Biochemist: How does a small protein cover a surface where oily side chains lie among glutamates, lysines and backbone groups that need polar partners? That is the problem at this site on FabZ.

The target sequence is MESIISEHEIQNLLPQKAPFTMVSHLLSFDSESIKTGLNIEDHNIFIEEGCFNESGMIENIAQSIALHIGYRYQLLNIEAPLGYIGAVNKVQLFKRPKVNSEIVTVVNVIKEFMGVTLVEGKVLCNDEIMLTASMKTVLSET

The starting minibinder, 75 residues long, is MEKFKPLSLKIVQGPNGRAIVFLSLVNLDTGEYNIVREPMSKEEAEEFLSKSEEEQIEEELEKGKKAFKELIEEQ

Modelled complex:
Amino acid sequence: MESIISEHEIQNLLPQKAPFTMVSHLLSFDSESIKTGLNIEDHNIFIEEGCFNESGMIENIAQSIALHIGYRYQLLNIEAPLGYIGAVNKVQLFKRPKVNSEIVTVVNVIKEFMGVTLVEGKVLCNDEIMLTASMKTVLSET
Amino acid sequence: MEKFKPLSLKIVQGPNGRAIVFLSLVNLDTGEYNIVREPMSKEEAEEFLSKSEEEQIEEELEKGKKAFKELIEEQ
Repeated sequence: MESIISEHEIQNLLPQKAPFTMVSHLLSFDSESIKTGLNIEDHNIFIEEGCFNESGMIENIAQSIALHIGYRYQLLNIEAPLGYIGAVNKVQLFKRPKVNSEIVTVVNVIKEFMGVTLVEGKVLCNDEIMLTASMKTVLSET
Repeated sequence: MEKFKPLSLKIVQGPNGRAIVFLSLVNLDTGEYNIVREPMSKEEAEEFLSKSEEEQIEEELEKGKKAFKELIEEQ
């Protein structure tokens, strides 16, 4: 899995620090989408019964959105606002990735208006869908 | 608008007192599975943990509503 930026650079762009960081690779990026990667390690705080749980996958999607914002703003040399995720809907859990697996997460920006961003996220493991969700995010600094 | 059944409230705490809270729900009208996710500072987590589970669930539901289109309806 090759990353556009280092894991250290990703951690610097995210508000969540260890052990909460749930993105390790930036695989692709454009103005309306991001693809991220994460190795599911056995000490990860979201491991239940040998699998990465749904809360972990939701956090992985949320941090992928945060990385999209942070990386975009870094490319523009503008200080990024801190984003908060308010509600996650249309969640469908198909399967949980096992420990020592690698996941790839695709997030698409569907609509933006008035500081609210609607996105759709999909978590994949071995090209199989693990979880899909829609999220509404609020970019808040004030 | 009102027909959510809470399934679980999960609080994931880190060593520095920060936390991430997940409230899982089912929408009884649609059958859809929903999650409210909120990261918390140390101070926010301490205050949140002092509340009953019922209060915690209600707070997270309200925060989810306010983070989205529900803000428009509160005018």

Structural biologist: The structures here are modeled, so every effect on binding is a prediction rather than a measurement. Each variant is compared with the reference, the best design so far. Initially that is the starting binder, which has no reliable placement on FabZ.

Biochemist: What does A19E do in the binder's second strand?

Structural biologist: It is predicted to diminish binding. A methyl group gives way to a longer, acidic side chain, but neither design docks convincingly, so contacts offer no explanation.

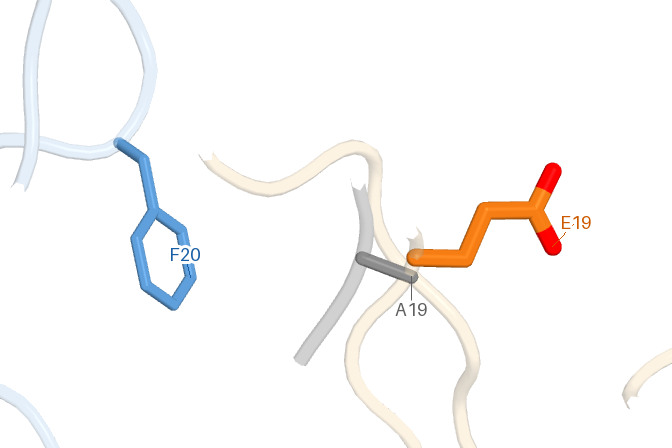
A19E near target Phe20, with the old side chain in gray, the new one in orange and target residues in blue. Here and below, any dashes link polar atoms that lie close in one sampled model; a bond that most other predictions lack is treated as absent in the text.

Biochemist: And V12F+F22S, across the first and second strands?

Structural biologist: The pair is predicted to diminish binding. One strand gains an aromatic ring while the other trades its ring for a small hydroxyl group. The placement stays uncertain, and the two effects cannot be separated.

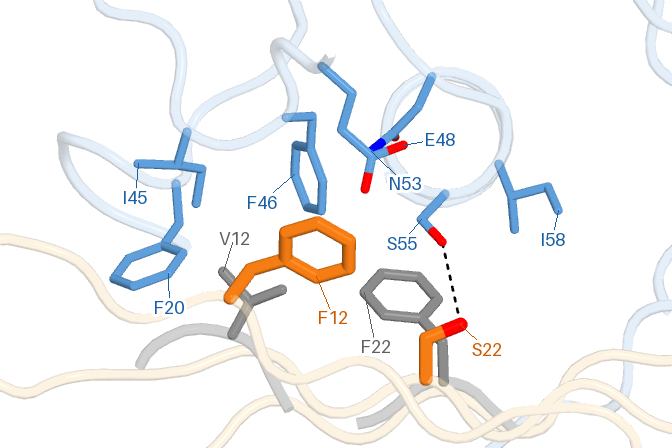
V12F+F22S with target Phe20, Ile45, Phe46, Glu48, Asn53, Ser55 and Ile58.

Biochemist: What about K10F+E32V?

Structural biologist: Predicted binding diminishes. Charged residues on the first and third strands become hydrophobic, yet the extra oily surface produces no well-defined interface.

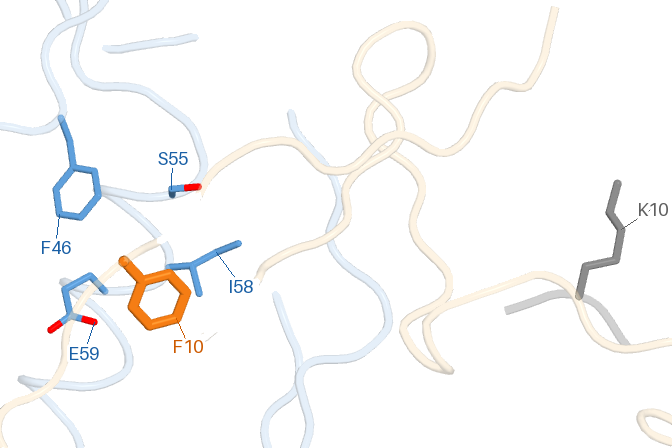
K10F, with the old binder laid onto the new pose, beside target Phe46, Ser55, Ile58 and Glu59.

Biochemist: How does I20F fare?

Structural biologist: It too is expected to diminish binding. This second-strand position stays hydrophobic but becomes bulkier and aromatic, and there is no dependable pose to interpret.

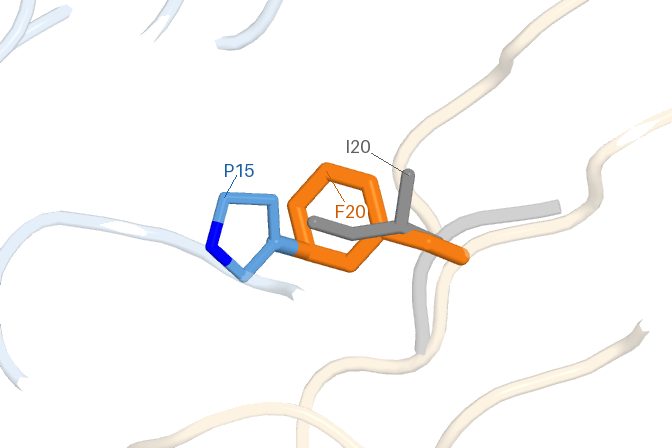
I20F near target Pro15, with the old binder superimposed on the new pose.

Biochemist: And Q13D, in the first strand?

Structural biologist: The prediction is diminished binding. A neutral amide becomes a shorter carboxylate, with no identifiable target partner before or after.

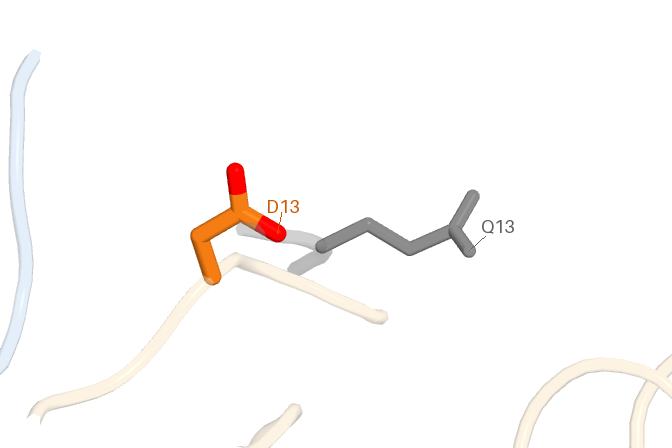
Q13D, with the old binder laid onto the new pose and no target residue close enough to draw.

Biochemist: What happens with K10A+I35V?

Structural biologist: Together they are predicted to diminish binding. The first strand loses a positive charge and the third loses a methyl group. Docking remains unresolved, and this variant alone cannot assign the loss to either mutation.

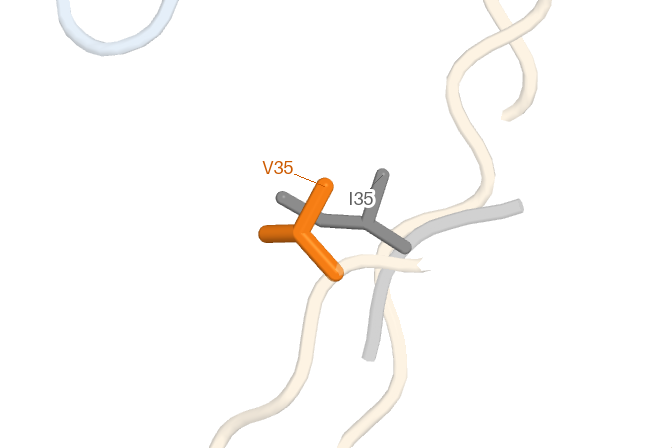
I35V, with the old binder superimposed on the new pose and no target residue within drawing range.

Biochemist: How about S24A+R37E?

Structural biologist: Computed binding diminishes. The variant removes a second-strand hydroxyl and reverses a third-strand charge. An added acid might suit a glutamate-bearing site poorly, but no trustworthy contacts support that inference.

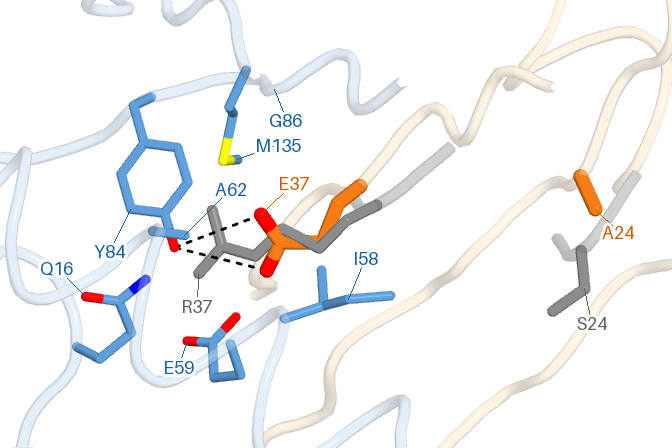
S24A+R37E with target residues including Ile58, Glu59, Ala62, Tyr84 and Gly86.

Biochemist: What does F22W+I35F give?

Structural biologist: It is predicted to diminish binding. The second and third strands both gain bulk, but without a settled pose, crowding is only a guess.

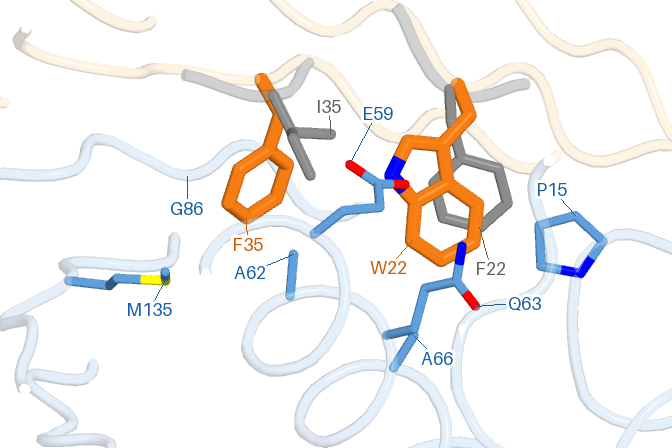
F22W+I35F, with the old binder laid onto the new pose, near target residues including Glu59, Ala62 and Gly86.

Biochemist: And Y33I, in the third strand?

Structural biologist: Predicted binding is essentially unchanged. The isoleucine, lacking tyrosine's ring and hydroxyl, only grazes target Asn89, Lys90 and Val91. The starting design remains the reference.

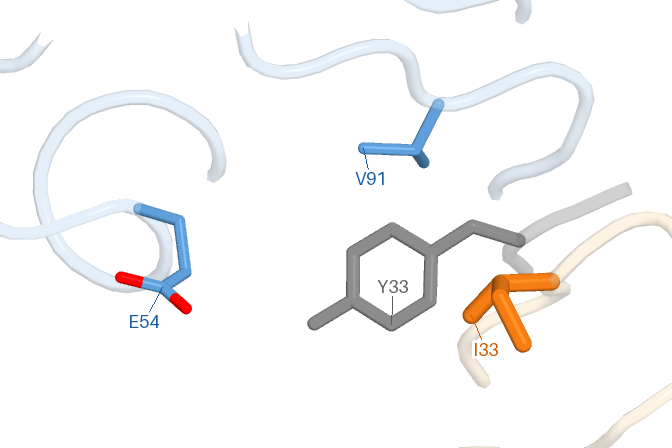
Y33I beside target Glu54 and Val91.

Biochemist: What does I35D do?

Structural biologist: It is expected to diminish binding. A hydrophobic side chain becomes a carboxylate, which is costly to bury, although the uncertain docking leaves the cause open.

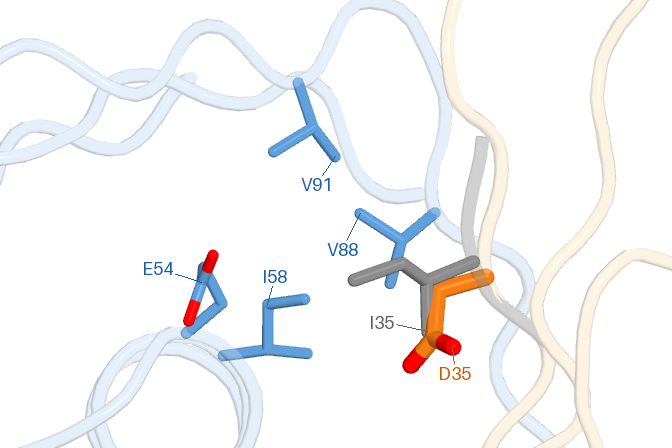
I35D with target Glu54, Ile58, Val88 and Val91.

Biochemist: And I35V alone?

Structural biologist: It is predicted to boost binding greatly, and becomes the reference. The binder now has a defined pose, in which its Val35 rests against target Ile58 and makes a backbone hydrogen bond with target Val88, as paired strands do. Valine is hydrophobic, unlike aspartate, and smaller than isoleucine or phenylalanine, so it may let the backbones meet. The earlier loss with K10A+I35V now suggests that binder Lys10 matters.

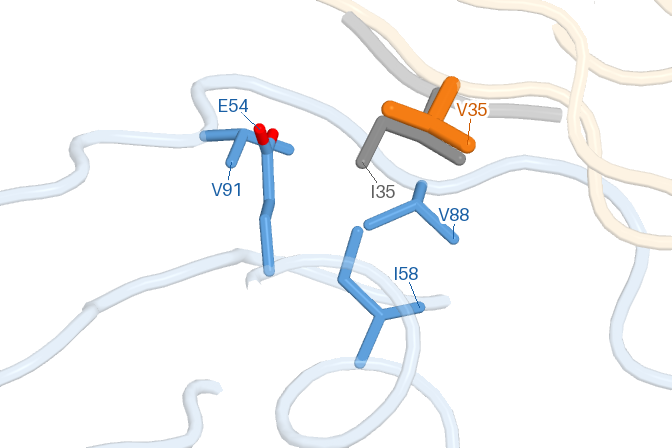
I35V with target Glu54, Ile58, Val88 and Val91.

Biochemist: With Val35 carried forward, what does V12L do?

Structural biologist: Predicted binding diminishes. Binder Val12 nestles against target Ile45 and Phe46, whereas leucine keeps only the Phe46 contact. Branching close to the backbone seems to fit this patch better than extra length.

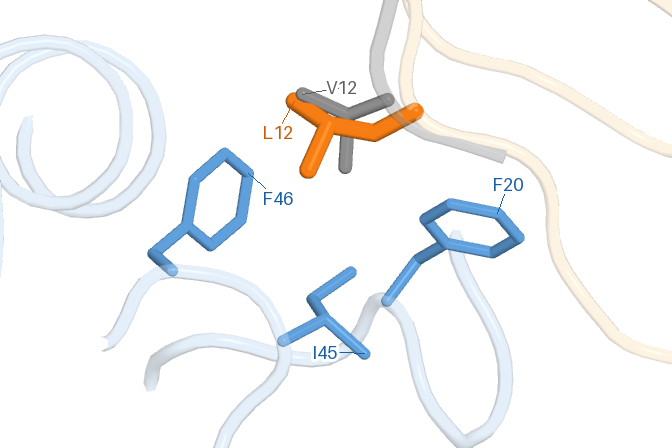
V12L beside target Phe20, Ile45 and Phe46.

Biochemist: What about G14A+A67E, in the first strand and second helix?

Structural biologist: This pair is predicted to boost binding, and both mutations join the reference. Binder Gly14 only brushes target Pro19 and Phe20, while alanine's methyl sits against both. Binder Ala67 scarcely reaches target Ala87 and Lys136. Glutamate there lies along target Tyr84, Gly86 and Ala87, hydrogen-bonding to Tyr84 and to the Ala87 backbone.

Elsewhere, binder Val12 gains contact with target Phe20, and binder Arg37 with target Gly86 and Val88, while binder Pro15 leaves target Pro19. Either mutation, or both, could supply the benefit.

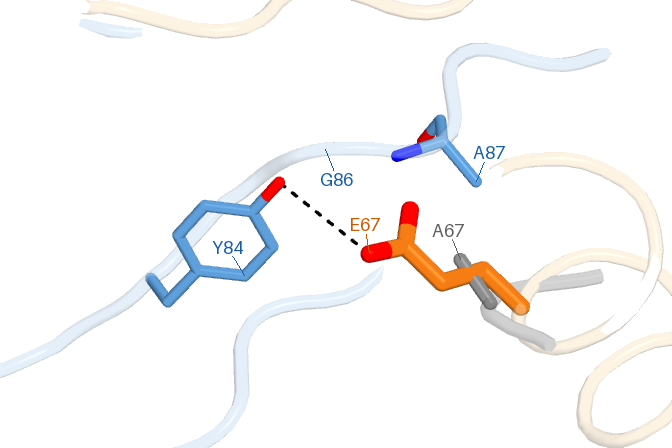
A67E with target Tyr84, Gly86 and Ala87.

Biochemist: How does F22L compare?

Structural biologist: It is predicted to diminish binding sharply. Binder Phe22 presses against target Phe46 and Ser55, and leucine retains only Ser55. Losing contact between the aromatic residues probably outweighs the new contact of binder Arg37 with target Ile85.

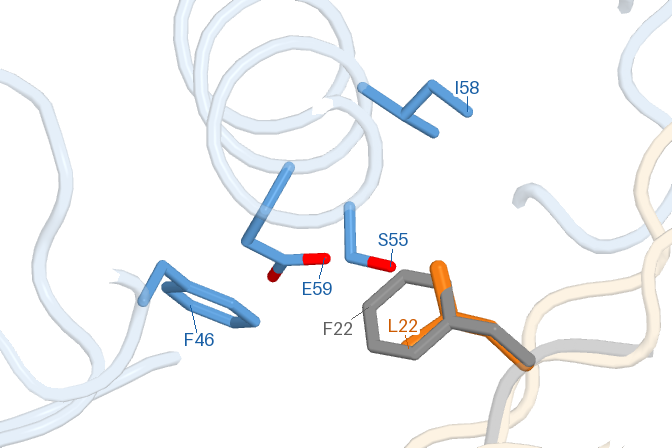
F22L with target Phe46, Ser55, Ile58 and Glu59.

Biochemist: And K10L+F22Y?

Structural biologist: Computed binding diminishes greatly, and the binder no longer docks reliably. Leucine cannot reproduce the salt bridge from binder Lys10 to target Glu48, and tyrosine adds a hydroxyl to the ring that meets target Phe46 and Ser55. Either change could be responsible.

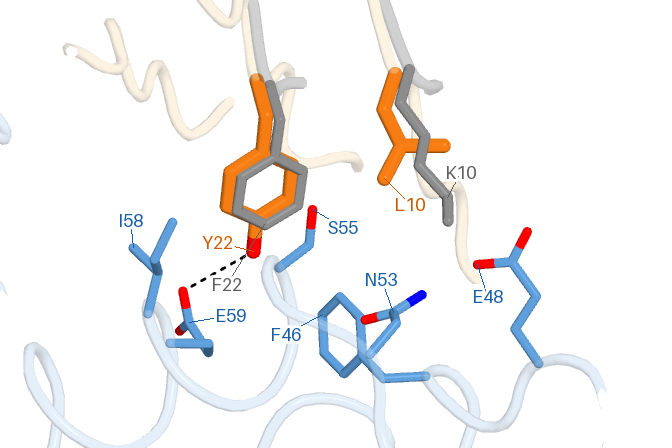
K10L+F22Y with target Phe46, Glu48, Asn53, Ser55, Ile58 and Glu59.

Biochemist: What does Y33K do?

Structural biologist: It is predicted to boost binding, and is carried into the reference. Binder Tyr33 leans on target Glu54 and hydrogen-bonds to it; lysine forms a salt bridge instead. The backbone hydrogen bonds with target Lys90 and Val91 persist, as does packing against Val91, which binder Val35 now touches too. Since isoleucine here makes little difference, albeit in the starting design, the gain plausibly comes from charge pairing rather than from removing the ring.

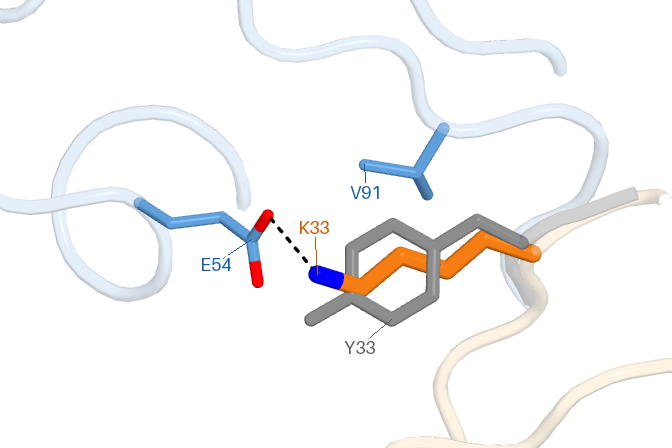
Y33K beside target Glu54 and Val91.

Biochemist: How about A14Y?

Structural biologist: The expectation is diminished binding. Tyrosine keeps target Phe20 and reaches target Ile45, but gives up Pro19. Binder Asn16 gains contact with Phe20 while binder Ile20 loses it, and binder Arg37 no longer rests on target Gly86 and Val88. The large ring may shift the sheet out of its fit.

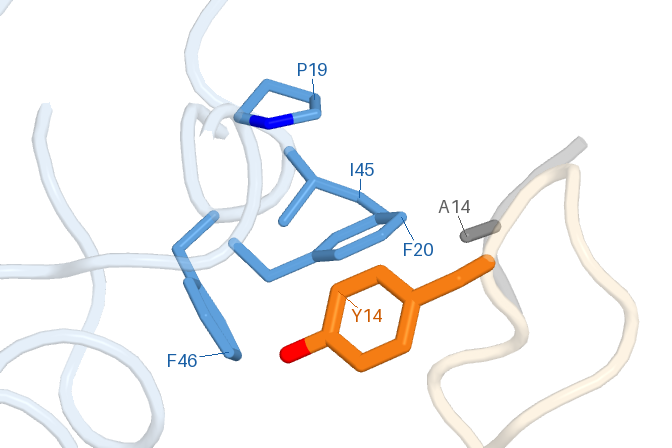
A14Y with target Pro19, Phe20, Ile45 and Phe46.

Biochemist: Which design is best overall?

Structural biologist: The one carrying G14A+Y33K+I35V+A67E. It has a confidently modeled interface and is predicted to bind far better than the start.

Its sequence is MEKFKPLSLKIVQAPNGRAIVFLSLVNLDTGEKNVVREPMSKEEAEEFLSKSEEEQIEEELEKGKKEFKELIEEQ

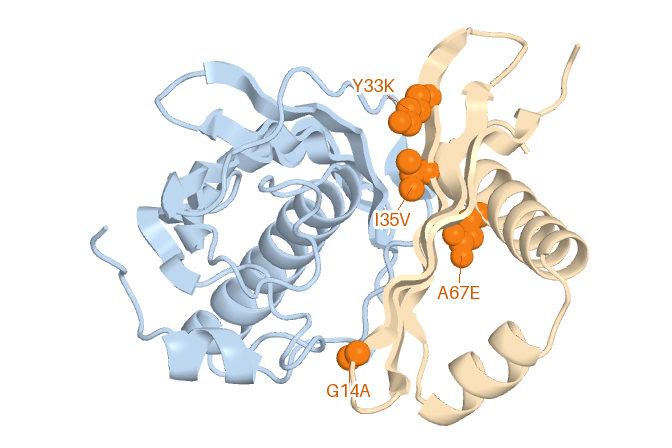
The final complex, with the target in pale blue, the binder in pale orange and side chains that differ from the start as orange spheres.

Biochemist: So what does this target want from a binder?

Structural biologist: The predictions favor a strand that pairs with the target backbone, with binder positions 33, 35 and 37 bonding along target Gly86 to Val91. Position 35 does best with a compact hydrophobic valine against target Ile58 and Val91. Positive side chains meet the acids: binder Lys10, Lys33 and Arg37 pair with target Glu48, Glu54 and Glu59, respectively.

Closely fitted nonpolar residues, binder Val12, Ala14, Ile20 and the aromatic Phe22, cover the patch formed by target Pro19, Phe20, Ile45 and Phe46. From the binder's second helix, Glu67 hydrogen-bonds to target Tyr84 and Ala87, Phe68 covers target Ala87 and Asn89, and Leu71 meets target Lys136, though no variant isolates these helix contributions.

The predictions argue against removing the lysine at binder position 10, replacing the phenylalanine at 22, putting an acid at 35, or adding bulk beyond valine at 12 and 35 or much beyond alanine at 14.